A binder for the UPF0122 protein DEP72_05220, from unclassified Eubacteriales, has to cover a helical surface of mixed chemistry. Leucines, valines, isoleucines and aromatic rings lie among lysines, histidines and acidic side chains, so the problem is to shield the oily patches from water without stranding the polar groups beside them.

The target sequence, possibly one domain of the protein, was: MDNILENSLLYDFYGELLTEKQKEIFSLYIEEDFSLSEIAAKFDITRQSIYDTIKTAQNLLEDYERKLGLVKKHLEHKKGLKEVLEMLNDRQNLEIVKEKIIKLIEE

The starting design, a three-helix minibinder of 68 residues, was: SEEEILEILEAMKRRLREIAEGPDADGEEGRRARELLREVHRLFLFFKNFFRFFRRYGRFFLFFLFRR

All structures here were modelled, and every statement about binding is a prediction drawn from those models, with nothing measured. Each variant was made from the working design, the best one up to that point, and compared with it.

The first variant put arginine in place of Met12, which sat on the binder's first helix against the target's Val84, Leu85 and Leu88. When this change was introduced, predicted binding was greatly weakened. The model could not place the binder with confidence, so no new contacts could be read. The likely reason was the cost of taking a charged group out of water and setting it among hydrocarbon side chains.

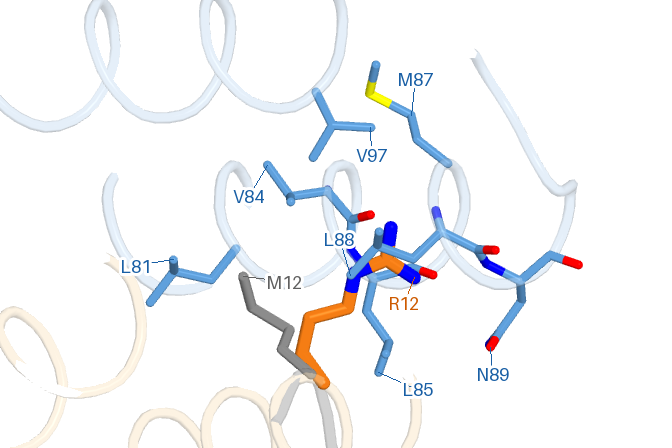
Arginine in place of binder Met12, laid onto the earlier pose near Val84, Leu85 and Leu88, with the old side chain gray, the new one orange and the target's residues blue. The close-ups each come from a single predicted structure, whose polar contacts are dashed; the text counts only contacts that most of the models share.

Glutamine in place of Met12 followed, at the same contact with the target's Val84, Leu85 and Leu88. After this change, the binder was predicted to bind far more loosely, again without a reliable pose. Glutamine is neutral and close to methionine in size, so charge and bulk could hardly be the whole story. Its amide needs hydrogen-bond partners, and this patch probably disfavored polar groups in general.

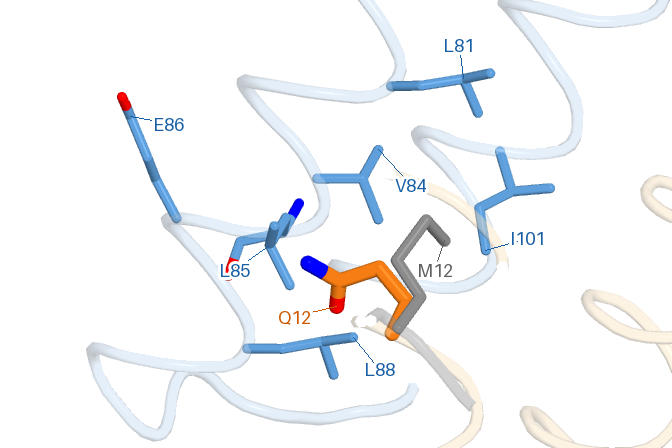
Glutamine in place of binder Met12, laid onto the earlier pose near the target's Val84, Leu85 and Leu88.

On the binder's second helix, one variant had lysine in place of Phe54, whose ring had rested on the target's Phe13 and Leu70. Carrying the lysine, the binder was expected to attach more firmly, and this became the working design. Lys54 kept the contact with Phe13 and formed a salt bridge with the target's Asp12. Lysine probably suited this boundary because its carbon chain could lie along a ring while its charged tip reached an acid. The binder's Glu2 now also lay close to Asp12, bringing like charges together.

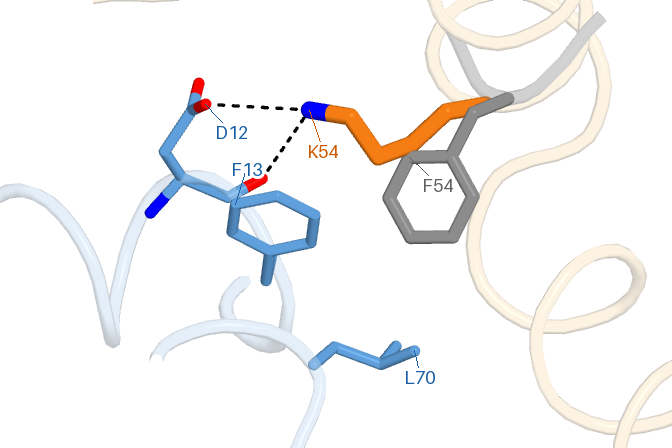
Lysine in place of binder Phe54, with the target's Asp12, Phe13 and Leu70.

The next variant combined phenylalanine in place of Ile8 with methionine in place of Arg59. Ile8 had touched the target's Leu81, Lys82 and Leu85. Arg59, on the third helix, had lain against the target's Glu16 and hydrogen-bonded to its backbone, though close to the like charge of Lys23. With both changes, the modelled association deteriorated sharply, and no dependable pose emerged. A rigid ring may have crowded position 8, or methionine may have been a poor partner for Glu16, but the two effects could not be separated.

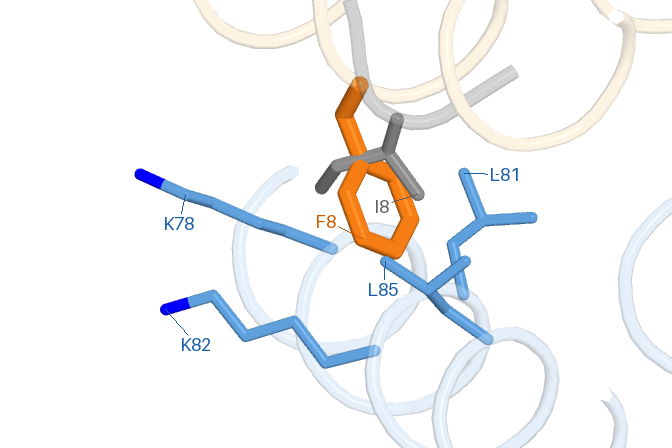
Phenylalanine in place of binder Ile8, with the target's Lys78, Leu81, Lys82 and Leu85.

Four changes then came together: glutamine in place of Ile19, isoleucine in place of Ala33, tyrosine in place of Leu43 and tryptophan in place of Arg59. On the target, Ile19 had leaned on Leu94, Ala33 had grazed the same residue, Leu43 had met Ile105, and Arg59 had engaged Glu16. Predicted affinity after these changes was greatly reduced, and the binder's placement was uncertain. Added polarity or added bulk could have been responsible. Both variants that removed Arg59 fared badly, but neither removed it alone.

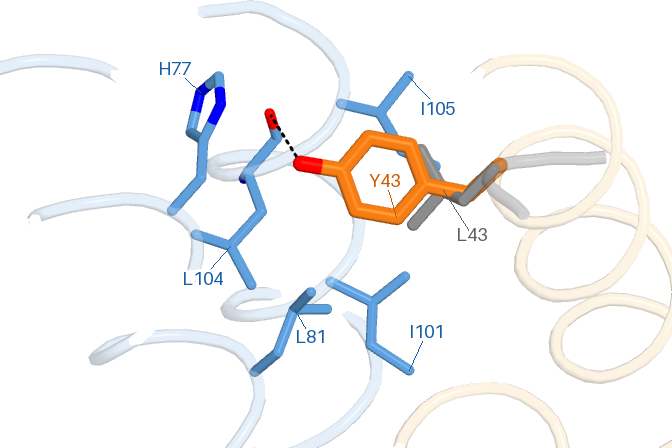
Tyrosine in place of binder Leu43, with the target's His77, Leu81, Ile101, Leu104 and Ile105.

At the start of the first helix, proline in place of Glu2 removed the acid that lay near the target's Asp12. When it was introduced into the working design, predicted binding was left essentially unchanged, and the variant was set aside. Pro2 rested against the target's Asp12 and Phe13. Proline is readily accommodated in the first turn of a helix, and the repulsion it relieved had perhaps been mild, as is common between charges exposed to water.

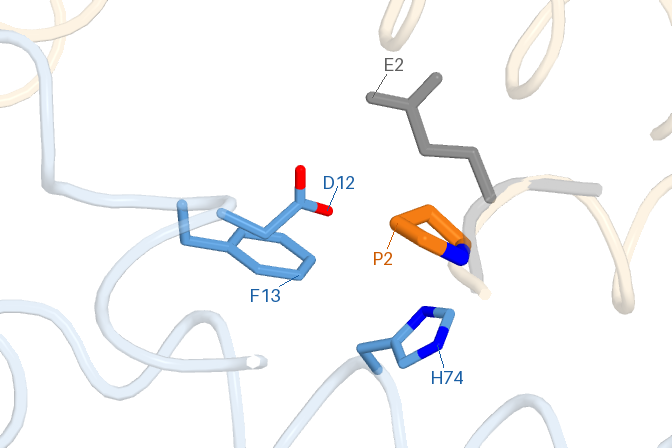
Proline in place of binder Glu2, with the target's Asp12, Phe13 and His74.

Proline in place of Glu2 appeared again, together with isoleucine in place of Met12, glutamine in place of Arg32 and tyrosine in place of Phe47. Glu2 had been near the target's Asp12, and Met12 had touched its Val84, Leu85, Leu88 and Ile101. Arg32 had lain on the target's Leu94 and formed a salt bridge with Glu95, while Phe47 had rested on His77. After these changes, the binder was predicted to bind more tightly, and all four were carried forward.

Ile12 kept Val84, Leu85 and Leu88 and exchanged Ile101 for Leu81. Gln32 stayed on Leu94 and hydrogen-bonded to Glu95, Tyr47 added a hydrogen bond to His77, and Pro2 again met Asp12 and Phe13. The binder's Ile5 also gained the target's His77 and Leu81. Closer nonpolar packing and the tyrosine hydroxyl were both plausible contributors. Only the proline had been tested alone, with little effect, so no single change could take the credit.

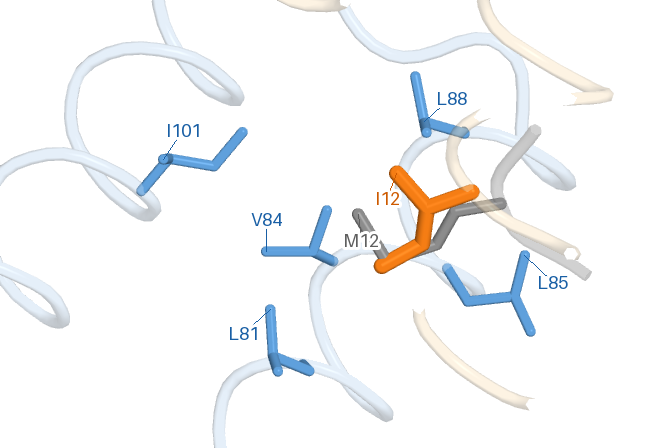
Isoleucine in place of binder Met12, with the target's Leu81, Val84, Leu85, Leu88 and Ile101.

Alanine in place of Ile8 shortened a side chain that now lay against the target's Lys78, Leu81 and Lys82. Carrying it, the binder was expected to attach less firmly. Ala8 made only glancing contact with Leu81, and the binder's Leu43 lost that residue, while its Arg15 lost a hydrogen bond to the backbone of the target's Leu88. A methyl group was probably too small to fill the space between the leucine and the lysine stems.

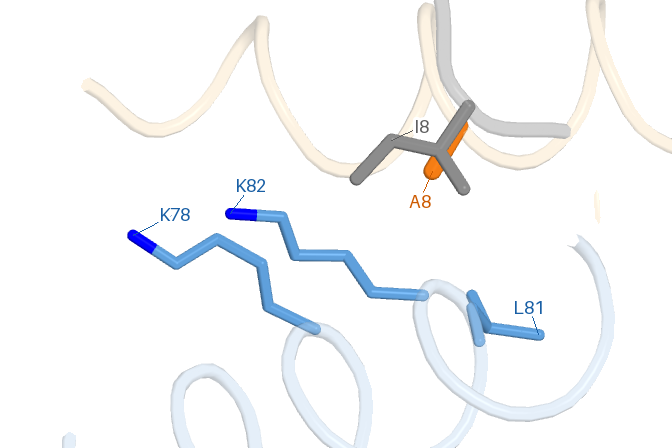
Alanine in place of binder Ile8, with the target's Lys78, Leu81 and Lys82.

Another variant paired lysine in place of Arg15 with methionine in place of Leu65. Arg15 had lain on the target's Leu88 and bonded to its backbone, near the like charge of Arg91, and Leu65 had only brushed the target's Leu68 and Leu70. With these changes, the predicted association seemed to hold, and neither was kept. Lys15 stayed on Leu88 and hydrogen-bonded to the target's Asn89, while Met65 found no lasting contact. One polar link had apparently replaced another, and there had been little to lose at position 65.

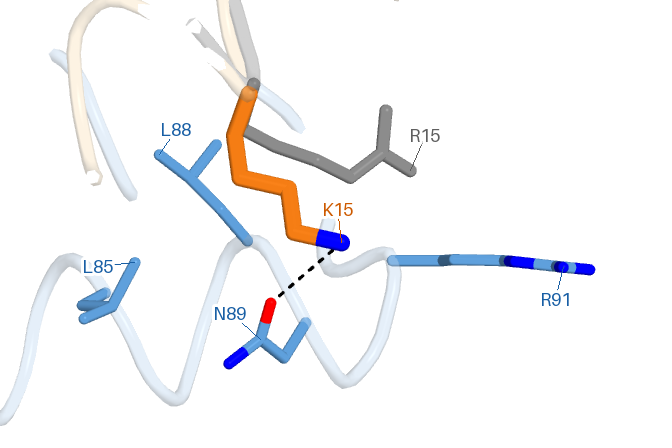
Lysine in place of binder Arg15, with the target's Leu85, Leu88, Asn89 and Arg91.

Tryptophan in place of Glu4 removed an acid that had formed salt bridges with the target's Lys78 and Lys82. Computed affinity after this change was reduced. Trp4 lay against both lysines but could not balance their charge, which suggested that charge pairing was worth more here than a large nonpolar surface.

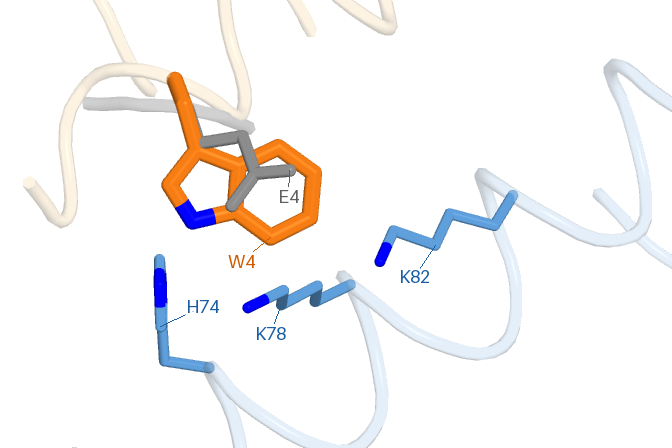
Tryptophan in place of binder Glu4, with the target's His74, Lys78 and Lys82.

The following variant had alanine in place of Ile19, proline in place of Tyr47, arginine in place of Lys54 and serine in place of Leu62. On the target, Ile19 had touched Leu94, Tyr47 had bonded to His77, Lys54 had lain on Phe13 and bonded to the backbone of Asp12, and Leu62 had covered Tyr14 and Leu17. When these changes were introduced, predicted binding was greatly weakened.

The binder shifted its pose. Ala19, Pro47 and Ser62 had no stable contact with the target, Arg54 scarcely reached Asp12, and the binder's Pro2 lost Asp12 and Phe13. New packing around the target's Leu104 and Ile105 did not compensate. Smaller side chains and a mid-helix proline, which interrupts backbone hydrogen bonding, could all have contributed.

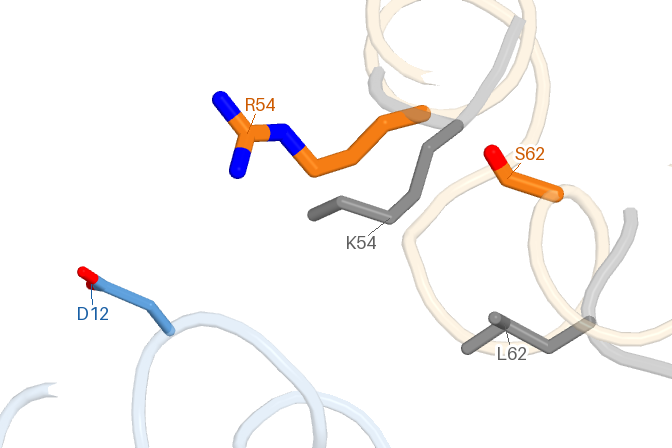
Serine in place of binder Leu62 and arginine in place of Lys54, with the old binder laid onto the new pose and the target's Asp12 drawn.

Tryptophan in place of Leu36 enlarged a second-helix residue that had sat against the target's Leu94, Val97 and Lys98. After this change, the binder was predicted to bind far more loosely. Trp36 kept those partners and even reached Ile101, but the binder's Gln32 lost Leu94 and its Glu35 lost a salt bridge with Lys98. The large ring probably disturbed the fit of its neighbors, so touching more of the target brought no benefit.

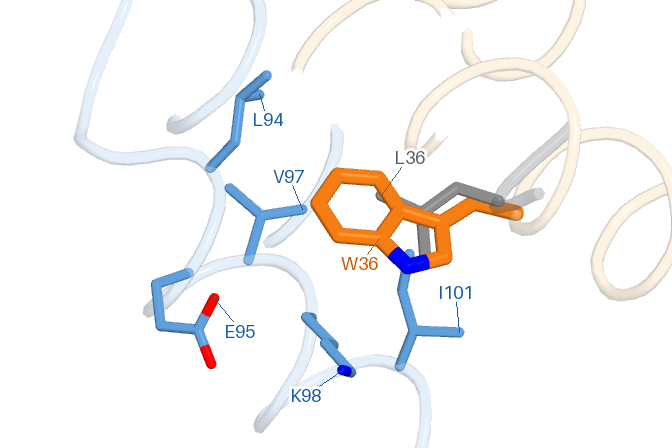
Tryptophan in place of binder Leu36, with the target's Leu94, Glu95, Val97, Lys98 and Ile101.

Isoleucine in place of Leu36 was then combined with leucine in place of Phe66. Leu36 had met the target's Leu94, Val97 and Lys98, and Phe66, on the third helix, its Tyr64, Lys67 and Leu68. Carrying both changes, the binder was expected to attach more firmly, and this became the working design. Each new residue kept its predecessor's partners. The binder's Glu35 now packed against Lys98 and its Val40 against the target's Ile101, although Arg15 lost its backbone hydrogen bond. Compact side chains may have let the helices settle closer, but the contacts did not show which change mattered.

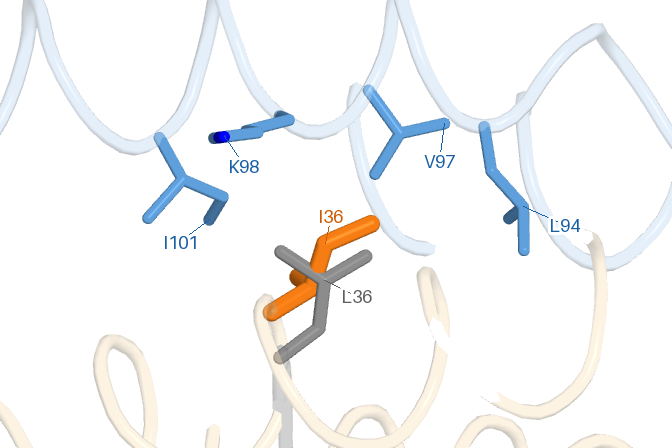
Isoleucine in place of binder Leu36, with the target's Leu94, Val97, Lys98 and Ile101.

Valine in place of Ile12 trimmed a side chain that had touched the target's Leu81, Val84, Leu85 and Leu88. With this change, the modelled association seemed to hold, and the isoleucine stayed. Val12 retained only Val84 and Leu85. Set beside the arginine and glutamine variants, this suggested that nonpolar character mattered more here than exact size.

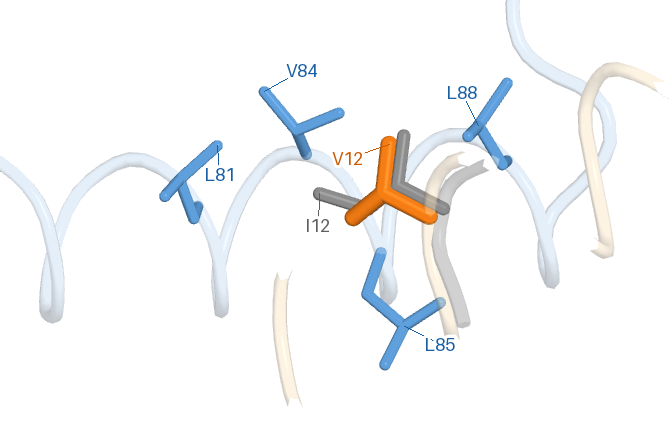
Valine in place of binder Ile12, with the target's Leu81, Val84, Leu85 and Leu88.

On the third helix, arginine in place of Phe63 put a charge where a ring had rested on the target's Leu17. Predicted affinity after this change was about the same, and it was not adopted. Arg63 still lay on Leu17, presumably using its carbon chain while leaving the charged end in water.

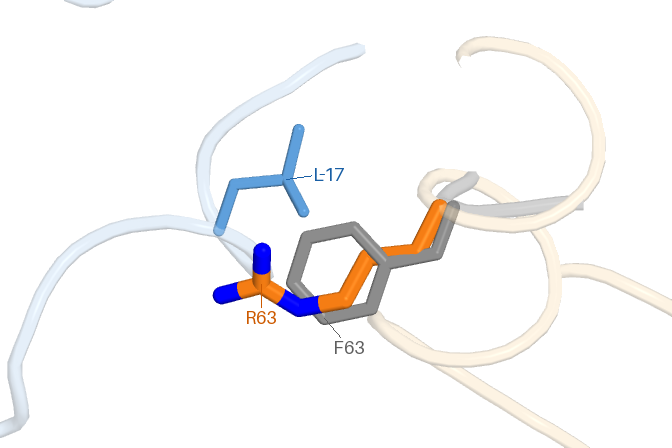
Arginine in place of binder Phe63, with the target's Leu17.

Aspartate in place of Glu29 shortened an acid that had touched the target's Leu94. When it was introduced, predicted binding was left essentially unchanged, and the working design kept its glutamate. Asp29 still reached Leu94, so this contact apparently did not depend on the extra carbon.

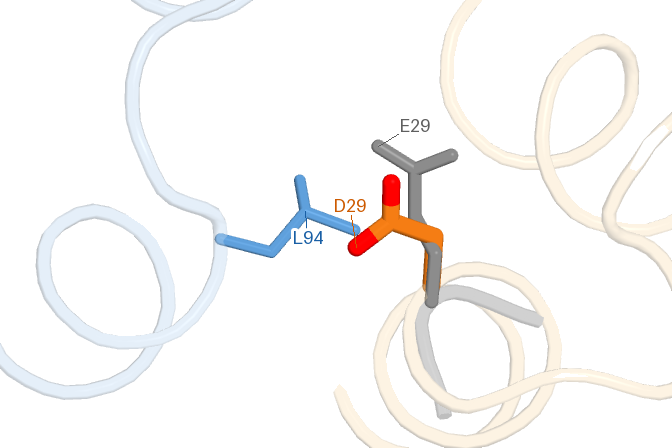
Aspartate in place of binder Glu29, with the target's Leu94.

Leucine in place of Glu39 was paired with arginine in place of Phe63. Glu39 had only skimmed the target's Ile101 and Ile105, and Phe63 had lain on Leu17. After these changes, the binder was predicted to bind much as before, and neither was kept. Leu39 packed against the target's Ile101, Ile102 and Ile105, and Arg63 stayed on Leu17. Since the arginine had been neutral alone, the leucine seemed to add little, a result its new contacts did not explain.

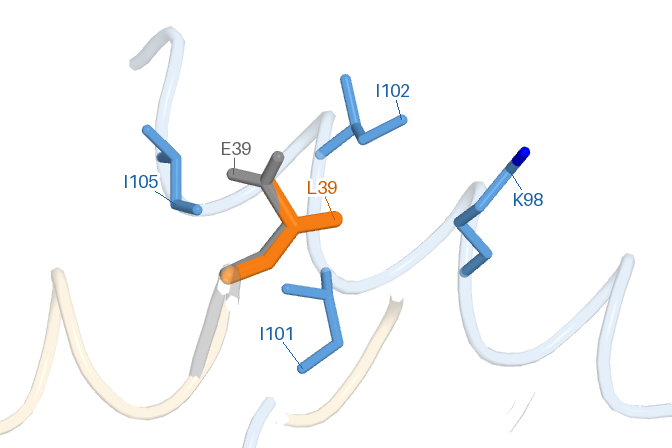
Leucine in place of binder Glu39, with the target's Lys98, Ile101, Ile102 and Ile105.

The best design overall carried Pro2, Ile12, Gln32, Ile36, Tyr47, Lys54 and Leu66. It was predicted to bind far better than the starting design, with a confidently modelled interface.

Its sequence was: SPEEILEILEAIKRRLREIAEGPDADGEEGRQAREILREVHRLFLFYKNFFRFKRRYGRFFLFFLLRR

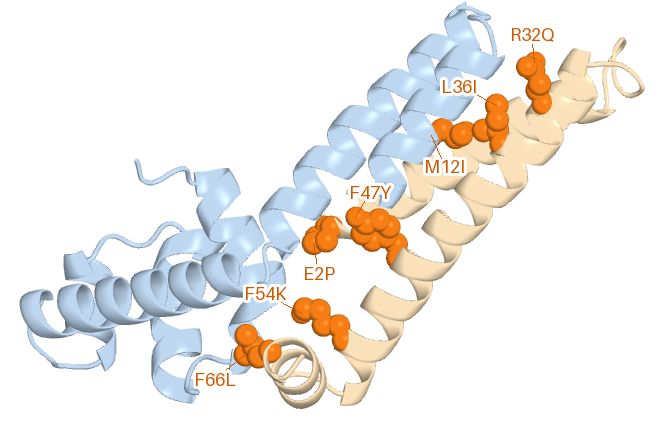
The whole final complex, with the target pale blue, the binder pale orange and the side chains that differ from the start as orange spheres.

The predictions favored aliphatic side chains of moderate size along the target's nonpolar stripe from Leu81 to Ile101. That meant isoleucine or valine at binder position 12 against Val84 and Leu85, isoleucine at 8 against Leu81, and isoleucine or leucine at 36 against Leu94 and Val97. Beside the stripe they favored matched polar groups: glutamate at 4 for the target's Lys78, and lysine at 54 for its Asp12 and Phe13. Tyrosine at 47, bonded to the target's His77, and leucine at 66, against its Tyr64 and Leu68, belonged to improved variants but were never tested alone. Binder positions 15, 29, 39, 63 and 65 tolerated the changes tried.

The predictions argued against arginine or glutamine at binder position 12, alanine at 8, and tryptophan at 4 or 36. Less certainly, because these came in combinations, they argued against a ring at 8, proline at 47 and giving up Ile19, Arg59 or Leu62. Throughout, they favored side chains matched in size and polarity to their patch of the target over those that simply touched more of it.